The starting design was an 84-residue minibinder that laid its β-sheet across the helices of the target, an HTH marR-type domain-containing protein.

Target sequence: MNCSLEQETLLILLKNISNQLKPKFERCTGISSSRYVLLYHLYLHEEVTQSHLQKAIHIDSAAVTRHLKQLEADGLVSRRRNPDDHRETFVRLTEQGLTHIANFKQDRNQFLHQMILDFSEEEVAMMTDMLTRMQFNLKDL

Starting design: GEIEELKEKAVEVIKSFPEVRFVLLSIAKGRVIINILFQNGDFLHFYVALNSKEIYPGVQLDADNVEEGLEAIRKLLRFVIRRQ

This is the structural model for those sequences.
């Protein structure tokens, strides 16, 4: 089946947006996008296994481990071995971690507001849904 | 089917929370994709998978049936709202 010009344009746009997003997000917020995604997952869960995080976050598993060690050293997360299976590690946000997230929330919100300027709430939700479905298709490759 | 039933009932559950301003749900790959905008401007995005053995990237809740899926949604919403 032949690829259309619209499909090629979409691919190029996604690549260009991704390349711009990472350094600009970090510049505006003071936190790398990879660390932000990790903290976001931990914010939404009371406690989660490290192996679950490695599967749920689509970045290299060694990078996830490295970020968690850095976050733990900074006092933002705590890690504990599962007492029933010492090969399994539980991860949770500390109180300091929750405060840290709150501190960059304003800069994050300003960045996102600028990135989606003139988009309606419905357009943002629809785009999020469409990108999610694309991510699902990529996972199945 | 069961996934469509989950989507329909999930809309009712989510809208019952006064903190919710807007919700958009869809179905893909045996998952109900859920997008919620709260009154305070916060946005929540996650999926509920029925009878799945796979973890897709992102925030996925697993359930074996519709009622478990609805309860997982309620728990996550209560947790997130409490943290707002």
């Amino acid at each position: 089946m032949n690829c259309s010009l619209e499909q090629e344009t979409l691919l190029i746009l996604l690549k260009n947006i991704s390349n711009q997003l990472k350094p600009k997000f970090e510049r505006c917020t003071g936190i790398s996008s990879s660390r932000y995604v990790l903290l976001y997952h931990l914010y939404l869960h009371e406690e989660v296994t490290q192996s679950h995080l490695q599967k749920a976050i689509h970045i290299d598993s060694a990078a996830v481990t490295r970020h968690l060690k850095q976050l733990e050293a900074d006092g933002l997360v705590s890690r504990r071995r599962n007492p029933d299976d010492h090969r399994e590690t539980f991860v949770r946000l500390t109180e300091q971690g929750l405060t840290h997230i709150a501190n960059f929330k304003q800069d994050r919100n300003q960045f996102l507001h600028q990135m989606i300027l003139d988009f309606s709430e419905e357009e943002v939700a629809m785009m999020t849904d469409m990108l999610t479905r694309m991510q699902f298709n990529l996972k199945d490759l | 089917g069961e996934i469509e039933e989950l989507k329909e009932k999930a809309v009712e559950v989510i809208k019952s929370f006064p903190e919710v301003r807007f919700v958009l749900l869809s179905i893909a790959k045996g998952r109900v994709i859920i997008n919620i905008l709260f009154q305070n401007g916060d946005f929540l995005h996650f999926y509920v998978a029925l009878n799945s053995k796979e973890i897709y990237p992102g925030v996925q809740l697993d359930a074996d049936n519709v009622e478990e899926g609805l309860e997982a949604i309620r728990k996550l919403l209560r947790f997130v709202i409490r943290r707002q």

All structures and binding effects described here were computed, and none was measured.

The binder's first three strands lay along the target helix running from E121 to D140. A binder loop, E54 to V59, reached between the end of that helix and the target region around H41 and A56, while the binder's second helix rested against target Y43. Every mutation below was made in the binder.

## Trial 1

K29W replaced a lysine that touched target F136 and formed a salt bridge with D140. I55F enlarged a loop residue lying against target H52, K55 and A56. The variant scored below the starting design. W29 traded its salt bridge for a hydrogen bond to target N137, F55 kept the same neighbours, and binder Y56 lost its hydrogen bond to target D140. Poorer pairing with that aspartate may have been the cost.

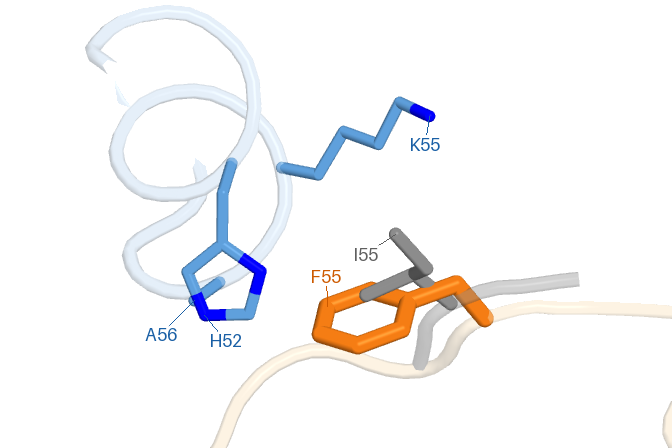
I55F beside target H52, K55 and A56, with the old side chain gray, the new one orange and target residues blue. These views use one predicted model apiece and draw its polar contacts as dashes; a bond that most other predictions lack is treated as absent in the text.

## Trial 2

I3L altered a first-helix residue with no steady target contact, and I55P replaced the isoleucine against target H52, K55 and A56. Together they were expected to reduce affinity greatly. The binder could not be placed reliably on the target. Proline, which restricts the backbone, may have distorted the loop.

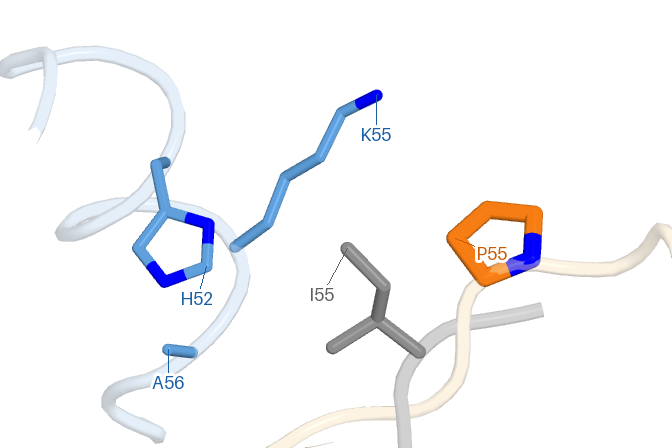
I55P with target H52, K55 and A56.

## Trial 3

R21K changed the first-strand salt-bridge partner of target E121, and F79R replaced a second-helix ring resting on target Y43. This pair scored above the starting design and became the running best. K21 preserved the salt bridge, while R79 hydrogen-bonded to the backbone of target L44 and touched E46. A long, positive donor plausibly suited this helix end, although neither mutation was tested alone.

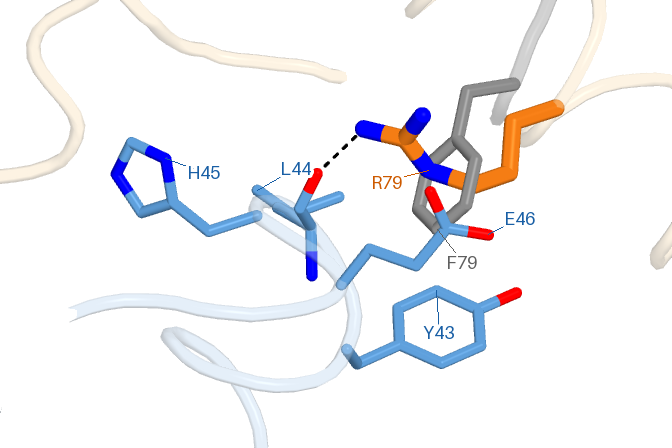
F79R with target Y43, L44, H45 and E46.

## Trial 4

I55Y replaced the isoleucine beside target H52, K55 and A56. Y56F removed the hydroxyl from a tyrosine that lay against target F136 and K139 and hydrogen-bonded to D140. Reduced affinity was expected. Y55 made hydrogen bonds to target H52 and, through its backbone, K139, but left K55 and A56. F56 lost target D140. The new bonds apparently did not repay these losses.

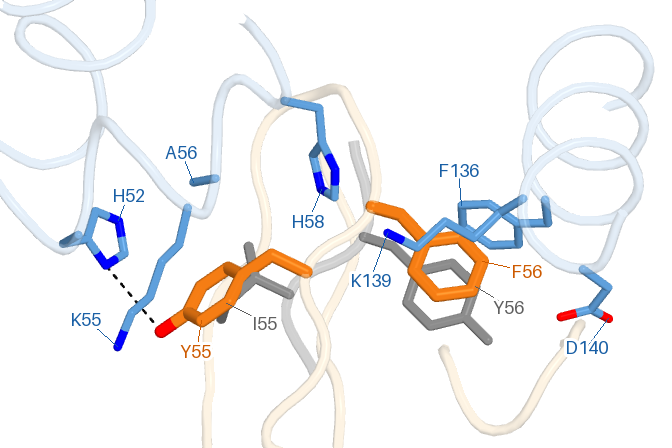
I55Y and Y56F among target H52, K55, A56, F136, K139 and D140.

## Trial 5

F43R replaced a third-strand ring that only grazed target Y40 and A125 in the running best, and D62F replaced a fourth-strand aspartate with no lasting target contact. The result scored above the running best, and both mutations were carried forward. R43 hydrogen-bonded to the backbone of target E121 and leaned on V124. Binder F62 and Q60 both met target H52, and binder E54 regained a salt bridge with target K139. Either newly engaged position could have supplied the gain.

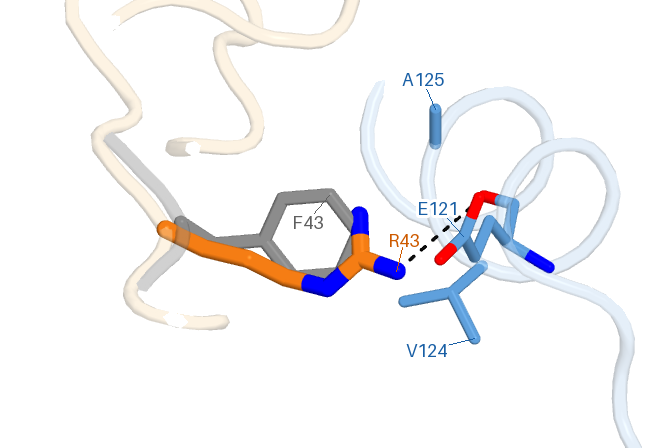
F43R with target E121, V124 and A125.

## Trial 6

I55R put a charge beside target H52, K55 and A56, and P57L replaced the loop proline touching target K139. These mutations were expected to reduce affinity. R55 hydrogen-bonded to target H52, and L57 reached target I57, H58 and Q135. However, binder G58 and V59 both lost target H41, suggesting that the new contacts came at the expense of the loop's seating.

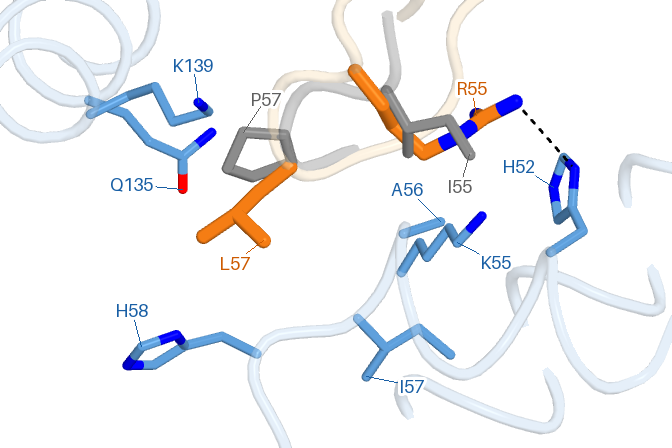
I55R and P57L among target H52, K55, A56, I57, H58 and Q135.

## Trial 7

P57A removed the proline against target K139, and L61V shortened a fourth-strand residue with no stable target contact. The variant scored below the running best. A57 made only glancing contacts, V61 stayed unengaged, and binder Y56 packed less against target D140. Proline's rigidity may have helped shape the loop.

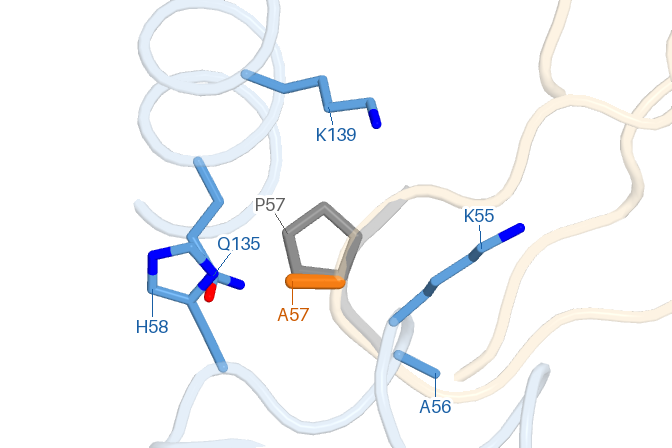
P57A with target K55, A56, H58, Q135 and K139.

## Trial 8

D42A removed the third-strand carboxylate paired with target K105, and Y56F removed the hydroxyl bonded to target D140. Affinity was expected to fall. A42 had no steady partner, and F56 kept only target F136 and K139. Either missing polar interaction could have been responsible.

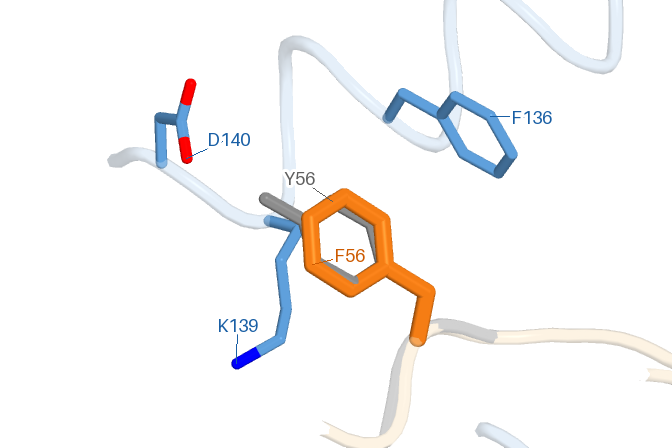
Y56F with target F136, K139 and D140.

## Trial 9

A28V enlarged a first-strand alanine against target R133 and F136. G58I replaced a loop glycine whose backbone hydrogen-bonded to target H41 and A56. The pair scored far below the running best. V28 kept its neighbours, but I58 made neither hydrogen bond, and binder K29 lost target F136. One or both sites probably lacked room for a branched side chain.

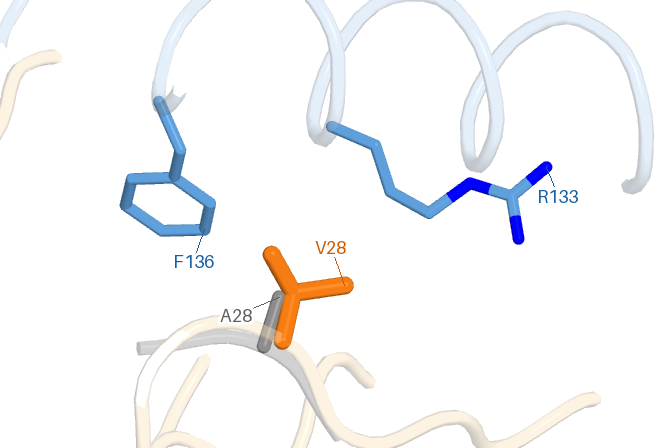
A28V with target R133 and F136.

## Trial 10

L37E replaced a second-strand leucine resting on target E121, and R43N shortened the arginine that reached target V124 and the E121 backbone. The expected effect was reduced affinity. E37 brought a negative charge next to target E121, and N43 merely brushed target Y40. Charge repulsion and the lost hydrogen bond were both plausible causes.

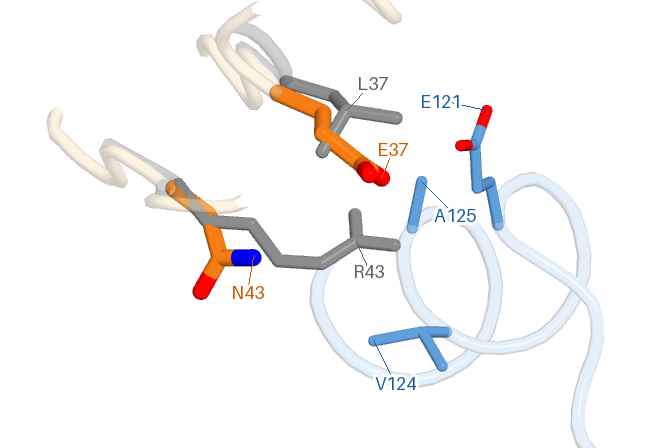
R43N and L37E with target E121, V124 and A125.

## Trial 11

I55V trimmed the side chain against target H52, K55 and A56, while Y56K replaced the ring spanning target F136, K139 and D140. This combination scored below the running best. V55 kept its neighbours and added a backbone hydrogen bond to target K139. K56 formed a salt bridge with target D140 but lost K139. The added polar contacts may not have made up for the smaller packing surface.

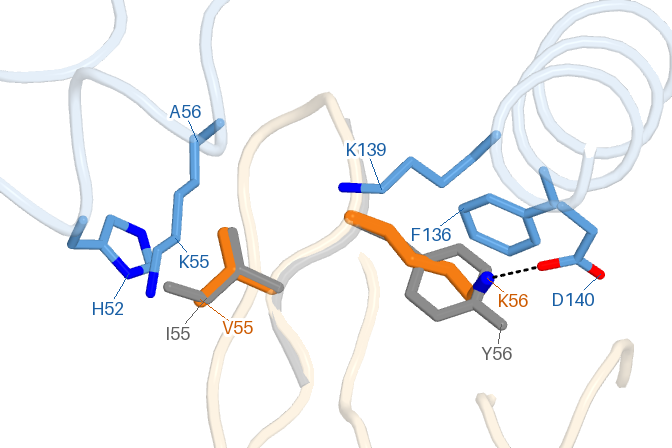
I55V and Y56K among target H52, K55, A56, F136, K139 and D140.

## Trial 12

S26K replaced a first-strand serine hydrogen-bonded to target D129, and R83K replaced a second-helix arginine bonded to the backbone of target Y43. A large reduction in affinity was expected. Each lysine touched the old partner without forming the hydrogen bond, and binder G58 lost its bond to target H41. Donor geometry seemed to matter more than positive charge.

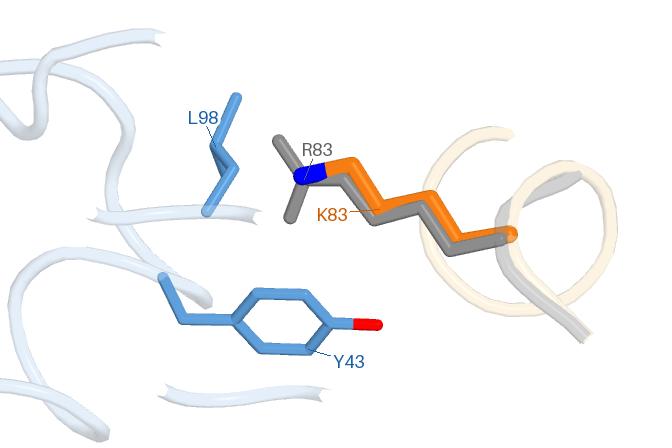
R83K with target Y43 and L98.

## Trial 13

D42I replaced the salt-bridge partner of target K105, and Y47I replaced a third-strand tyrosine against target F136. The variant scored about level with the running best and was not carried forward. I42 only skimmed target K105, I47 still met target F136, and binder Q60 lost target H52. Unless opposing effects cancelled, neither the salt bridge nor the ring was essential, which pointed to Y56F as the likelier cost in trial 8.

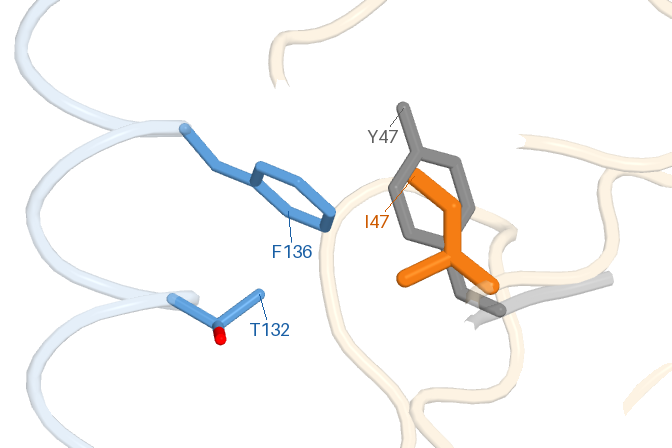
Y47I with target T132 and F136.

## Trial 14

A28E placed a carboxylate at the site against target R133 and F136, and G58L replaced the glycine bonded to target H41 and A56. They were expected to reduce affinity sharply. E28 kept both neighbours but formed no salt bridge with target R133. L58 retained only the bond to target A56, while binder V59 and F62 lost target H41 and H52, respectively. Crowding was again a likely cause.

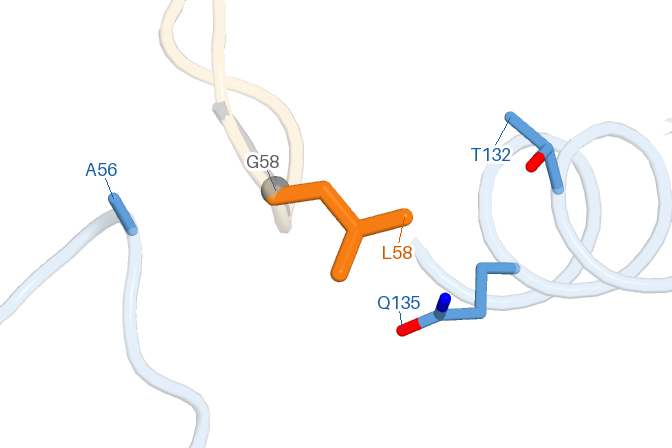
G58L with target A56, T132 and Q135.

## Trial 15

R31W replaced a second-strand arginine against target F136, and L76W replaced a second-helix leucine against target L44. The design scored far below the running best. Both tryptophans kept those partners, but binder A28 lost target F136, binder L44 lost target L44, and binder Y56 lost its hydrogen bond to target D140. Despite some gains elsewhere, the bulky rings appeared to displace their neighbours.

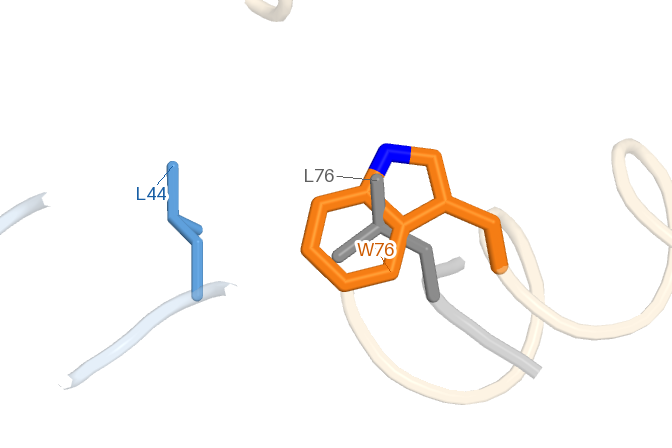
L76W with target L44.

## Trial 16

R31F changed the arginine on target F136, and I33S shrank the nearby isoleucine covering target T132 and F136. Affinity was expected to drop steeply. F31 still met target F136, whereas S33 scarcely reached target D129 and T132, and the binder loop lost target H41. Loss of hydrophobic cover at position 33 was one explanation, but removal of R31, shared with trial 15, was another.

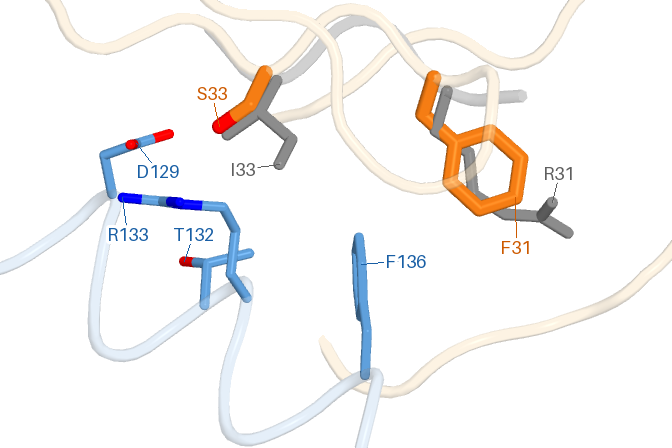
I33S and R31F with target D129, T132, R133 and F136.

## Trial 17

I55E introduced an acid beside target H52, K55 and A56, and Q60N shortened a glutamine touching target H52. The pair scored below the running best. E55 hydrogen-bonded to target H52 and, by its backbone, K139, but gave up the isoleucine's packing. Binder N60 and F62 no longer met target H52, and the loop lost target H41. Polar bonds again seemed a poor substitute for close packing.

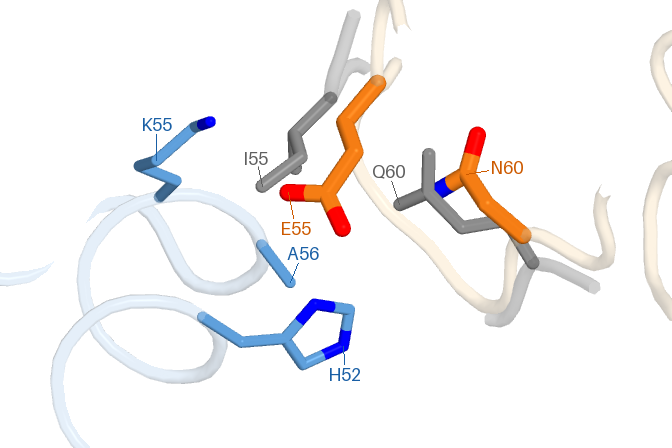
I55E and Q60N with target H52, K55 and A56.

## Trial 18

K21Y replaced the lysine paired with target E121, and R83V replaced the arginine bonded to the backbone of target Y43. These changes were expected to reduce affinity. Y21 found no steady partner. V83 still touched target Y43, and binder R79 took over the backbone bond, so the missing salt bridge may have been the larger loss.

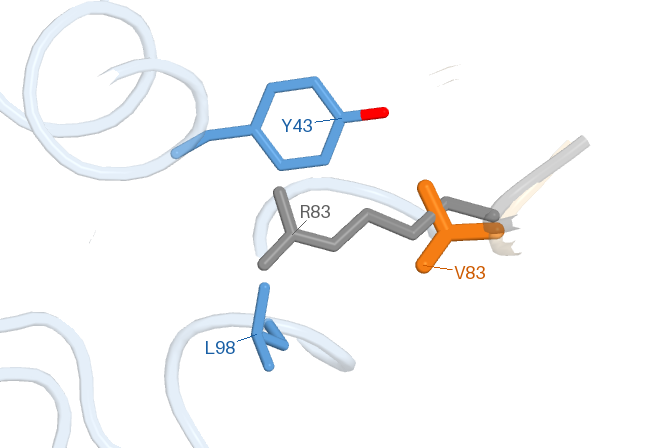
R83V with target Y43 and L98.

## Trial 19

L24W enlarged a first-strand leucine on target A125 and D129, and Y56I replaced the tyrosine against target F136, K139 and D140. The variant scored below the running best. W24 extended to target E122 and M126, and binder Y47 gained a hydrogen bond to target Q135, but I56 lost target D140. As with the other replacements at position 56, losing the combination of ring and hydroxyl was a plausible cost.

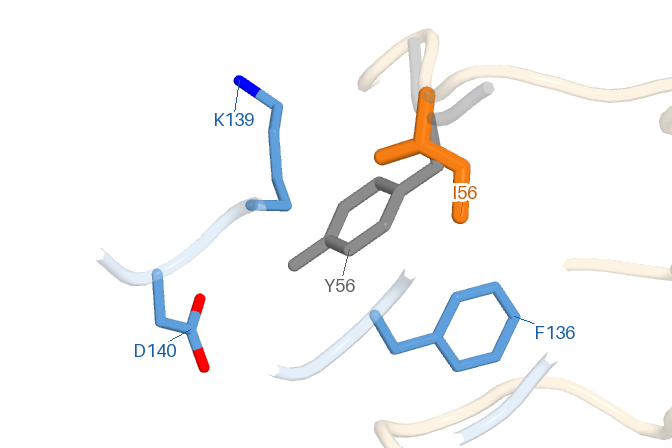
Y56I with target F136, K139 and D140.

## Final design and interface preferences

The overall best was the design from trial 5, carrying R21K, F43R, D62F and F79R. It scored far above the starting design, and its interface was predicted with confidence.

Final design: GEIEELKEKAVEVIKSFPEVKFVLLSIAKGRVIINILFQNGDRLHFYVALNSKEIYPGVQLFADNVEEGLEAIRKLLRRVIRRQ

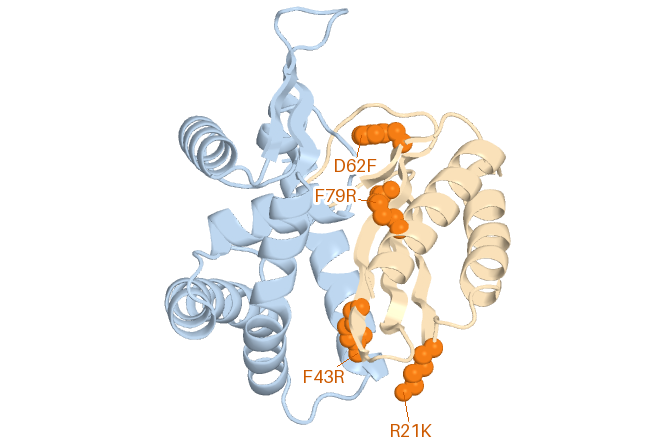
The final complex, with the target pale blue, the binder pale orange and side chains that differ from the start as orange spheres.

Along the target's E121 to D140 helix, the predictions favored positive binder residues at 21 and 43 near target E121, with no acid at binder 37. They also favored a small donor, binder S26, facing target D129, and binder A28, R31 and I33 around target F136. In the loop, they favored aliphatic I55, a Y56 that both packed and bonded to target D140, rigid P57, and a G58 whose backbone could reach target H41 and A56. Elsewhere, the preferred binder set Q60 and aromatic F62 against target H52, L76 against target L44, and arginines at 79 and 83 against the backbone of target L44 and Y43. Binder positions 42 and 47 appeared more tolerant.

The least favored variants included those with proline at binder 55, added bulk at 28 and 58, lysines at 26 and 83, or an aromatic at 31 alongside W76 or S33. Because all mutations came in pairs, these preferences for single positions remained inferences.